# An antibody Fv against a Vibrionales DUF1902 protein

The binder covers a helix, its following loop and neighbouring strands on a DUF1902 domain-containing protein from Vibrionales. All structures and binding outcomes here are computed predictions, not laboratory measurements.

Target: MQHNENTMYAYVYKGQNGTDNTLIATIGNQEKPLVSNCLDEIKNMSNLAIDLAAQHNLRVKLVKYQKEQEIDFGMFFK

Starting Fv: VH: EVKLVESGGGLVAPGGSLKLSCAASGFTSSLNILSWVRQTPEKRLEWVAYIISATNKIYYPDTVKGRFTISRDNAKNTLYLQMSSLKSEDTAIYYCIRTEYDDSYWGQGTTLTVSS VL: DVLMTQTPLSLPVSLGDQASISCRSSQTLVYYGGLTFLEWYLQKPGQSPKLLIYRVSNRASGVPDRFSGSGSGTDFTLKISRVEAEDLGVYYCFQSYNKLRTFGGGTKLEIK

A model of the two together, with the target as the first chain:
């Protein structure tokens, strides 16, 4: 299992307002965003991503996000 | 140019079987759905099968599940619908459809009549 | 299954009239990110159905701007600002929200 602290992968689509939204699958009774920091795990989601994209006639892309910075959210309480 | 041509329709007695074919040409996108939709004499539309090309996942409504089988031959660019245990309510025009994102391509239809 | 109910079943018009067709779904068609998986098809006499509108309000390629779609949640409307002879036929709404895809019962647009 590959793990990278600075990298996140997500299957995304353009929402109503034109911004990227994470593709979400329903598995059992839970909603699961198709995201992972593990390349092998994201690759194992590919069939599910394709099925959802085709089912909804939806354009989906796999995006690699790289951590740019960390923000101390305590700053929101100053 | 995407082109879809259905064939194999005809007159069949109740309980009979028939296989429809759809010759396809054109697009090769991996993110597409190949479907069969029927139109009854009352002009109602009902999807009866679809296959997701990239994953081969197949769906049927309960009205035809167990009686109809969608399949394809990629070498021949042909979609099939094998129908068995046919009923009078299966009488319809059957359309072959390829859906790619915001585009939907329909054939001309082939007519199945189930009558004694 | 998602039930799609269209009204009216028949809509007689004169050429140049505005036409309005309604579609109601038995459950919401809104997906995450606000997308709504509602389509409109037109079947002209003697032809196969053709995609007219996708995701409520987006015109398919080659569709004139006199066609507009609107609505939200479970209630949707197709409007034709000025009906032309080529617009006559049967209009269907369609949902791809659920994997068990369903059509509305159809609305026939015809000359008075």
């Amino acid at each position: 299992m590959q793990h990278n602290e600075n990298t996140m992968y997500a299957y995304v689509y353009k929402g109503q307002n034109g911004t990227d939204n994470t593709l979400i699958a329903t598995i059992g009774n839970q909603e699961k965003p198709l995201v992972s920091n593990c390349l092998d795990e994201i690759k194992n989601m590919s069939n599910l991503a394709i099925d959802l994209a085709a089912q909804h006639n939806l354009r989906v892309k796999l995006v690699k996000y790289q951590k740019e910075q960390e923000i101390d959210f305590g700053m929101f309480f100053k | 140019e995407v082109k879809l041509v259905e064939s194999g329709g005809g007159l069949v007695a109740p309980g009979g079987s028939l296989k429809l074919s759809c010759a396809a040409s054109g697009f090769t996108s991996s993110l597409n759905i190949l479907s069969w939709v029927r139109q009854t004499p009352e002009k109602r539309l009902e999807w009866v099968a679809y296959i997701i090309s990239a994953t081969n996942k197949i769906y049927y409504p309960d009205t035809v599940k167990g009686r109809f089988t969608i399949s394809r031959d990629n070498a021949k660019n042909t979609l099939y619908l094998q129908m068995s245990s046919l009923k009078s309510e299966d009488t319809a025009i059957y359309y072959c459809i390829r859906t790619e994102y915001d585009d939907s391509y329909w054939g001309q239809g082939t007519t199945l009549t189930v009558s004694s | 299954d998602v039930l799609m109910t269209q009204t009216p079943l028949s809509l007689p018009v004169s050429l140049g009239d505005q036409a309005s067709i309604s579609c109601r779904s038995s459950q919401t068609l809104v997906y995450y990110g606000g997308l709504t998986f509602l389509e409109w098809y037109l079947q002209k006499p003697g032809q196969s159905p053709k995609l007219l509108i996708y995701r409520v309000s987006n015109r398919a390629s080659g569709v004139p701007d006199r066609f507009s779609g609107s609505g939200s949640g479970t209630d949707f409307t197709l409007k034709i600002s000025r009906v032309e002879a080529e617009d006559l036929g049967v209009y269907y709404c369609f949902q791809s929200y659920n994997k068990l895809r369903t059509f509305g019962g159809g609305t026939k647009l015809e000359i008075k």

Binder residues are marked HC (heavy chain) or LC (light chain), numbered sequentially along each chain; unmarked residues belong to the target. Each variant is compared with the reference, the best design so far.

## The helix and the flanking strands

Together, HC T55A and LC G33Y decrease predicted affinity. HC T55 ordinarily rests against N47, I50 and D51 and hydrogen bonds to D51, while LC G33 makes a backbone hydrogen bond with Q16. The variant has no reliable pose. Alanine lacks threonine's hydroxyl and tyrosine may strain the loop, so either could be responsible.

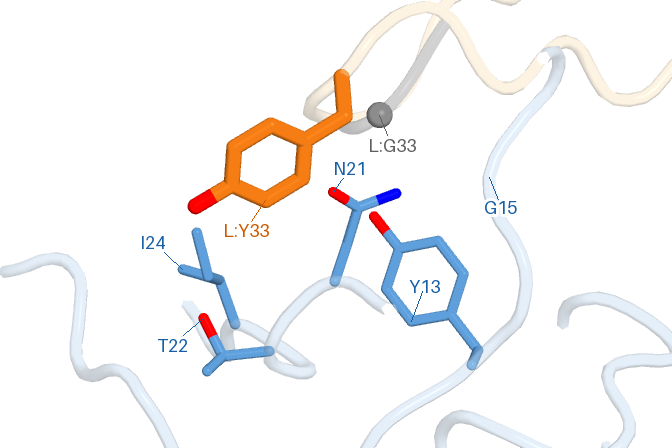
LC G33Y near Y13, G15, N21, T22 and I24, with the old side chain gray, the new one orange and target residues blue. Throughout, dashed lines are the polar contacts of just the one model drawn; the text goes by what most predictions agree on, which may be fewer bonds.

Between the reference and a variant with HC A54Y and LC F37L, the better predicted binder is the variant, which becomes the reference. HC Y54 keeps the I50 contact. LC L37 retains H56 but gives up L58, and LC Y31 now reaches both, losing its hydrogen bond to the I24 backbone. The smaller leucine may make room for that tyrosine, although neither substitution is tested alone.

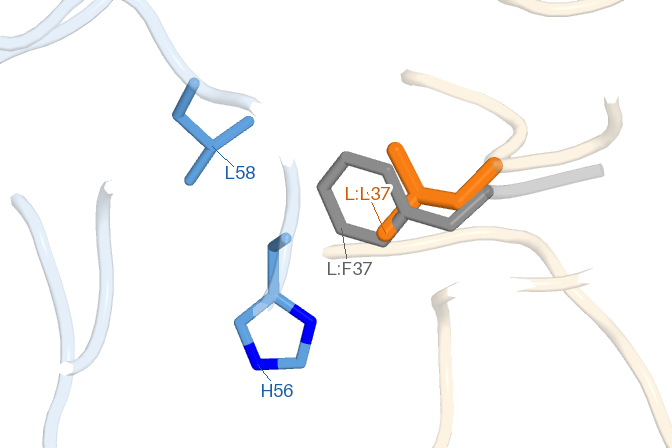
LC F37L with H56 and L58.

The computed verdict on HC D102G with LC V30P, L35I and L37F is greatly reduced binding. HC D102 only grazes R59 and LC V30 has no steady contact, but LC L35 lies against Y13 and G15, and LC L37 against H56. With no credible pose for the variant, the loss cannot be assigned.

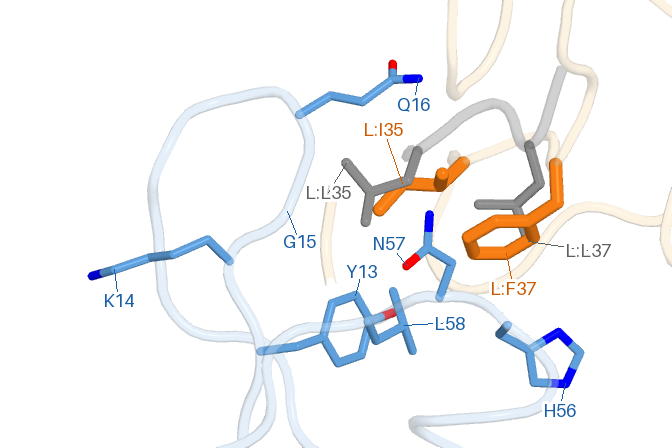
LC L35I and L37F near Y13, G15, H56 and L58.

With HC Y59D and LC G34Q, L35F and K99R, binding is expected to fall far below the reference. HC Y59 normally hydrogen bonds to Q55, whereas LC G34 and K99 only brush Q16 and Q55, respectively. The variant does not dock convincingly. The shorter aspartate may miss Q55, or the added bulk may crowd the strands.

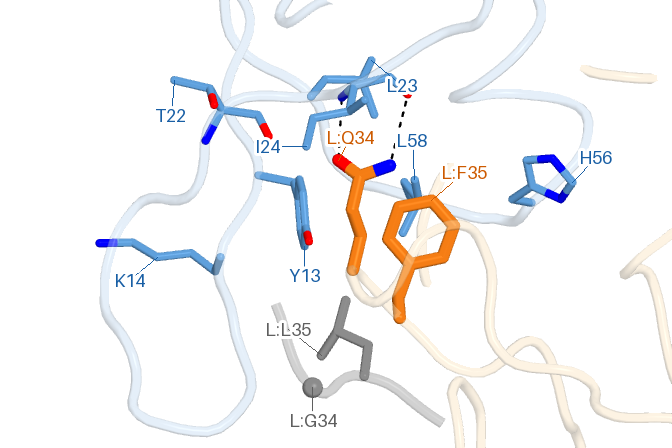
LC L35F and G34Q near Y13, K14, I24 and L58.

HC T55I with LC G33N is modelled as an affinity-reducing change. Isoleucine keeps threonine's branched shape but cannot hydrogen bond to D51, and asparagine restricts the backbone that meets Q16. No dependable pose emerges to separate these possibilities.

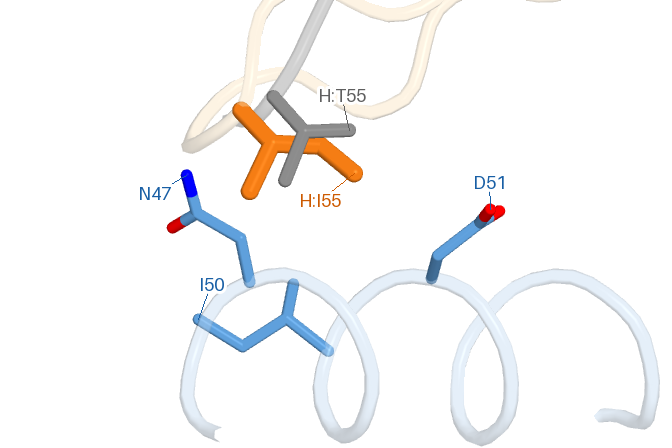
HC T55I with N47, I50 and D51.

## CDR-H2 beside D51

The binder bearing HC I52E and LC G34S is predicted to engage the target much less tightly than the reference. HC I52 provides a nonpolar surface against D51 and A54, so glutamate would bring like charges together. The serine replaces a glycine at the edge of Q16. The variant's placement is too uncertain to show which matters.

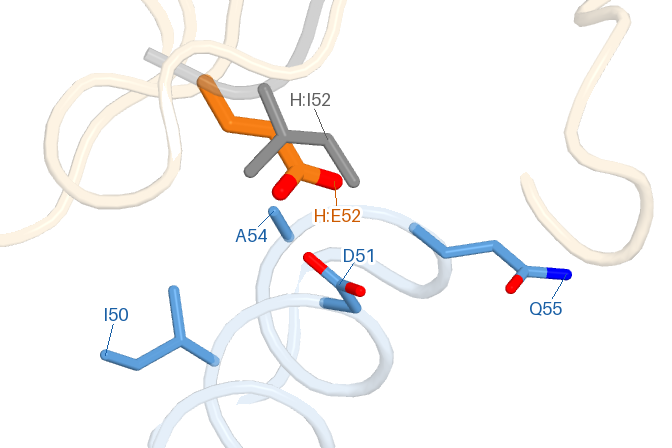
HC I52E near I50, D51, A54 and Q55.

Pairing HC I52E with HC I58T leaves predicted affinity about unchanged, and the reference stays. HC E52 does sit near D51, and HC L31 and I33 lose their helix contacts, but new backbone hydrogen bonds from HC S53 and Y54 to D51 may compensate. HC 58 has no steady contact either way. Glutamate alone therefore may not explain the preceding loss.

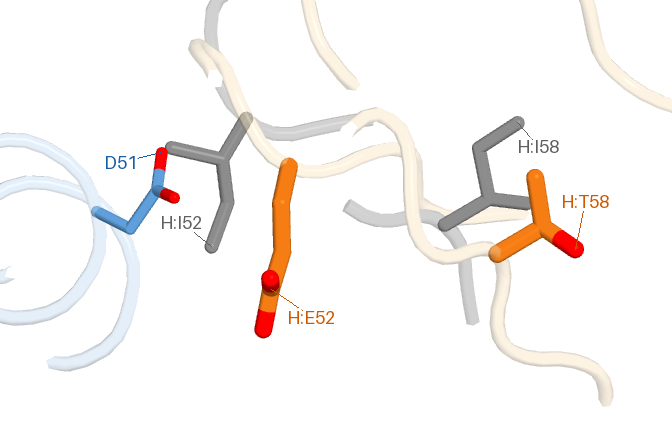
HC I52E and I58T with D51, the old binder overlaid on the new pose.

## CDR-L1 and CDR-L3 across the strands and helix end

Of the reference and the LC G34D and S96N variant, the variant is by far the better predicted binder and becomes the reference. Where glycine merely skims Q16, LC D34 hydrogen bonds to Y13, N21 and the Q16 backbone and rests against Y13 and G15. A short carboxylate plausibly suits this cluster of donors. LC N96 keeps its backbone bond to H56 and adds packing, while LC Y31 regains its I24 bond. The two substitutions share the credit.

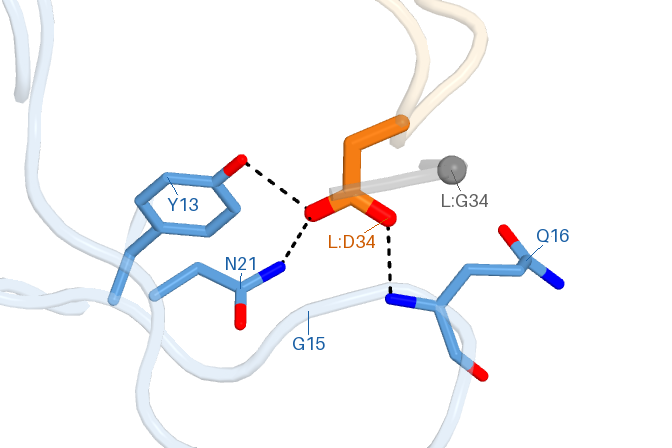
LC G34D with Y13, G15, Q16 and N21.

For HC L31G and S53L with LC Y32N and Y97F, the prediction is improved binding, and all four carry forward. LC N32 stays against I24 but trades contacts with T26 and E31 for hydrogen bonds to Y13 and the T22 backbone, perhaps a better fit for a short amide. HC G31 gives up I50, HC L53 has no steady contact, and LC F97 remains marginal at H56. The salt bridge from HC K57 to D51 disappears. No single substitution is isolated.

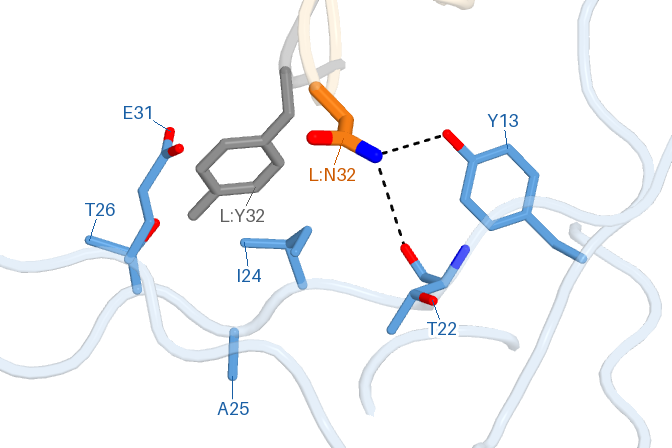
LC Y32N with Y13, T22, I24, T26 and E31.

Once LC D34S and L35N are introduced, expected binding decreases. LC S34 still hydrogen bonds to Y13 and Q16, but no longer to N21. LC N35 gains bonds to the K14 and Q16 backbone while losing leucine's contact with Y13. These polar gains apparently do not repay what is lost.

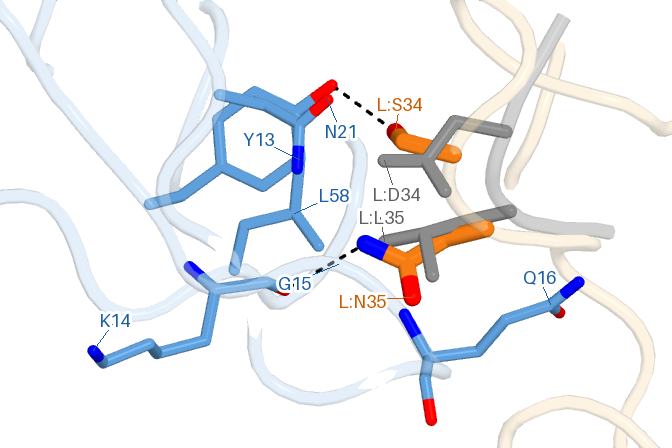
LC D34S and L35N with Y13, K14, G15, Q16, N21 and L58.

The combination of HC T55K and LC N96F is computed to be affinity-reducing. Despite its positive charge, HC K55 forms no salt bridge with D51 and touches only N47. LC F96 lies against H56 and N57 but loses its backbone bond to H56. Both longer side chains thus give up a hydrogen bond, which may explain the decline.

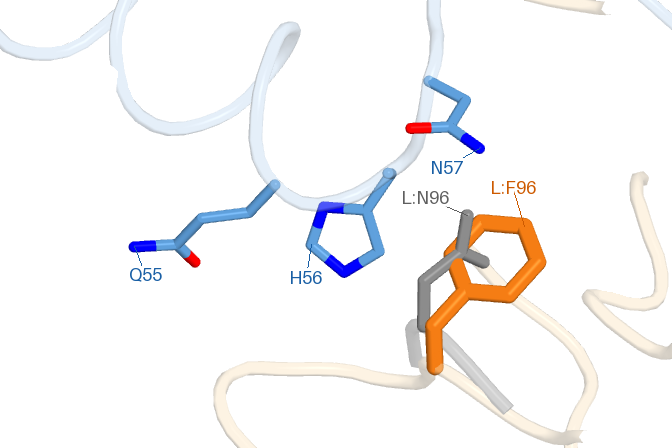
LC N96F with Q55, H56 and N57.

## The CDR-L1 pocket and the helix face

The binder carrying HC I33M and LC Y31G is predicted to hold the target far less tightly. HC M33 preserves the A54 contact. LC Y31, however, sits among Y13, L23, I24, H56 and L58, and glycine abandons them all, while LC N32 loses its bonds to Y13 and T22. The emptied pocket is the likelier cause.

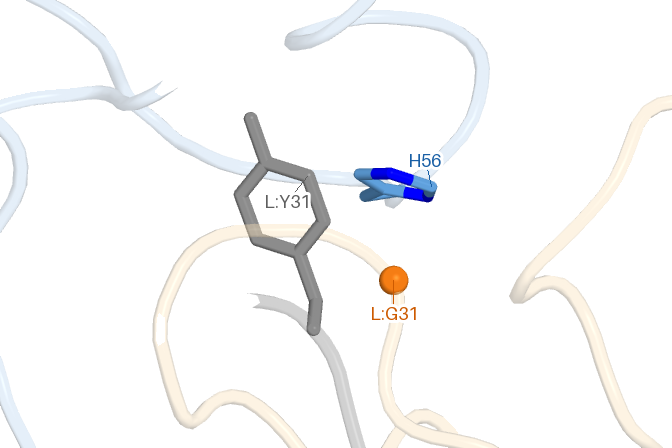
LC Y31G with H56, the old binder overlaid on the new pose.

LC Y31F with LC L35Y lowers modelled affinity. LC F31 keeps most of the pocket and reaches L52, but loses I24, including the backbone hydrogen bond. LC Y35 adds bonds to the backbone from K14 to Q16, yet LC D34 and N96 lose packing. The missing hydroxyl or crowding by the new ring could account for the result.

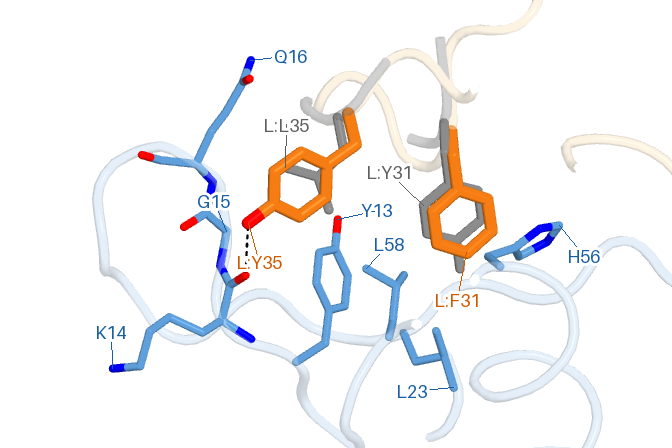
LC Y31F and L35Y with Y13, K14, G15, Q16, L23, H56 and L58.

Set against HC I33Q with LC N32K, the reference remains the better predicted binder. HC Q33 exchanges packing against A54 for a hydrogen bond to its backbone. LC K32 reaches T26 and forms a salt bridge with E31, but leaves Y13 and T22, and LC Y31 loses packing with L23 and I24. The ion pair seems insufficient compensation.

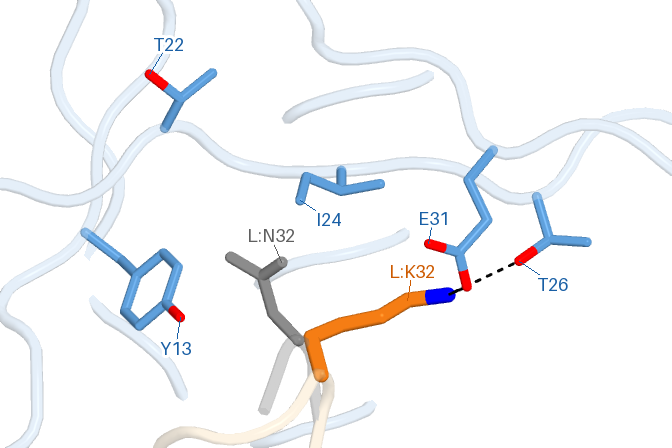
LC N32K with Y13, T22, I24, T26 and E31.

The computed outcome for HC N32S and T55R with LC Y31M and F97L is sharply reduced binding. HC R55 forms a salt bridge with D51 but leaves I50, and HC S32 nearly loses A54. LC M31 keeps Y13, H56 and L58 without L23 or I24, suggesting that a flexible chain fills the pocket less well than a ring. LC L97 stays peripheral.

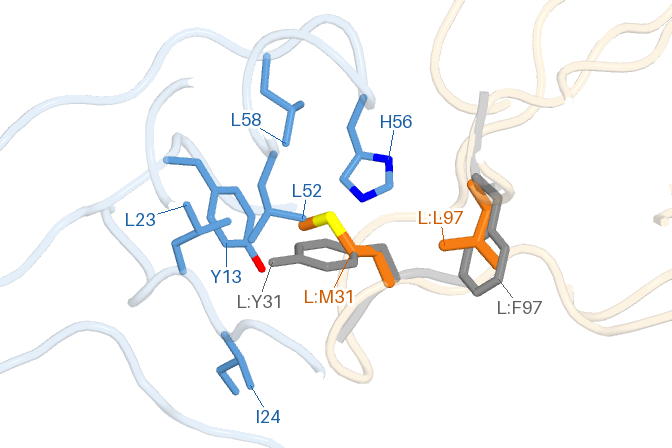
LC Y31M and F97L near Y13, L23, I24, H56 and L58.

With HC I33V and T55Q plus LC N32Q and F97S, binding is expected to drop. HC V33 retains A54 and LC S97 remains marginal. HC Q55 keeps only N47, while LC Q32 bonds to the I24 backbone in place of Y13 and T22. Both glutamines may be too long for their sites.

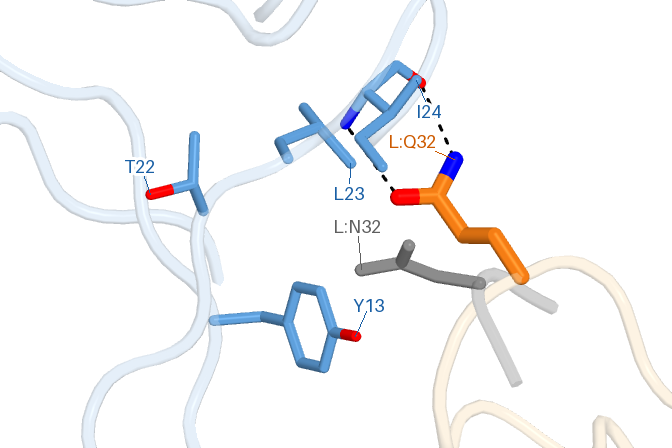
LC N32Q near Y13, T22, L23 and I24.

## The whole interface

The best design carries HC L31G, S53L and A54Y with LC Y32N, G34D, F37L, S96N and Y97F. It is predicted to bind far better than the starting Fv, with moderate confidence in the modelled interface.

Final Fv: VH: EVKLVESGGGLVAPGGSLKLSCAASGFTSSGNILSWVRQTPEKRLEWVAYIILYTNKIYYPDTVKGRFTISRDNAKNTLYLQMSSLKSEDTAIYYCIRTEYDDSYWGQGTTLTVSS VL: DVLMTQTPLSLPVSLGDQASISCRSSQTLVYNGDLTLLEWYLQKPGQSPKLLIYRVSNRASGVPDRFSGSGSGTDFTLKISRVEAEDLGVYYCFQNFNKLRTFGGGTKLEIK

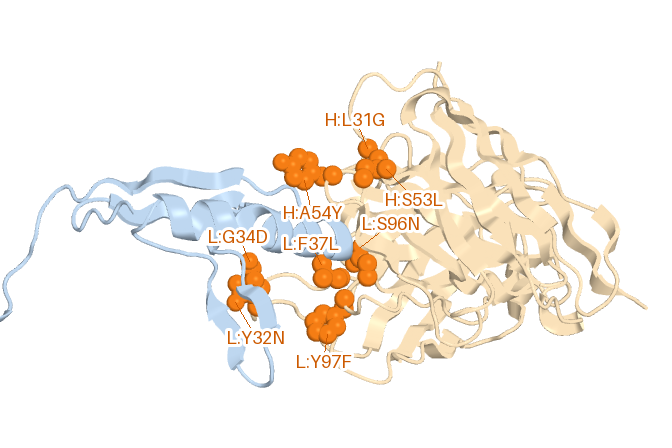
The final complex, with the target pale blue, the binder pale orange and side chains that differ from the start as orange spheres.

Because substitutions always come in groups, positional preferences are inferences. On the strands, the predictions favor tyrosine at LC 31, spanning from I24 to H56 and L58. Beside it they favor short hydrogen-bonding side chains, asparagine at LC 32 and aspartate at LC 34, for Y13, N21 and T22. Leucines suit LC 35 and 37, and asparagine at LC 96 suits H56.

On the helix, they favor threonine at HC 55, which combines packing with a hydrogen bond to D51. It is supported by nonpolar contacts from HC I33, I52 and Y54 around I50 and A54, and by HC Y59 at Q55.

The predictions disfavor removing the LC 31 ring, replacing LC G33, and lengthening HC 55 or LC 32, even when the longer side chain gains a salt bridge.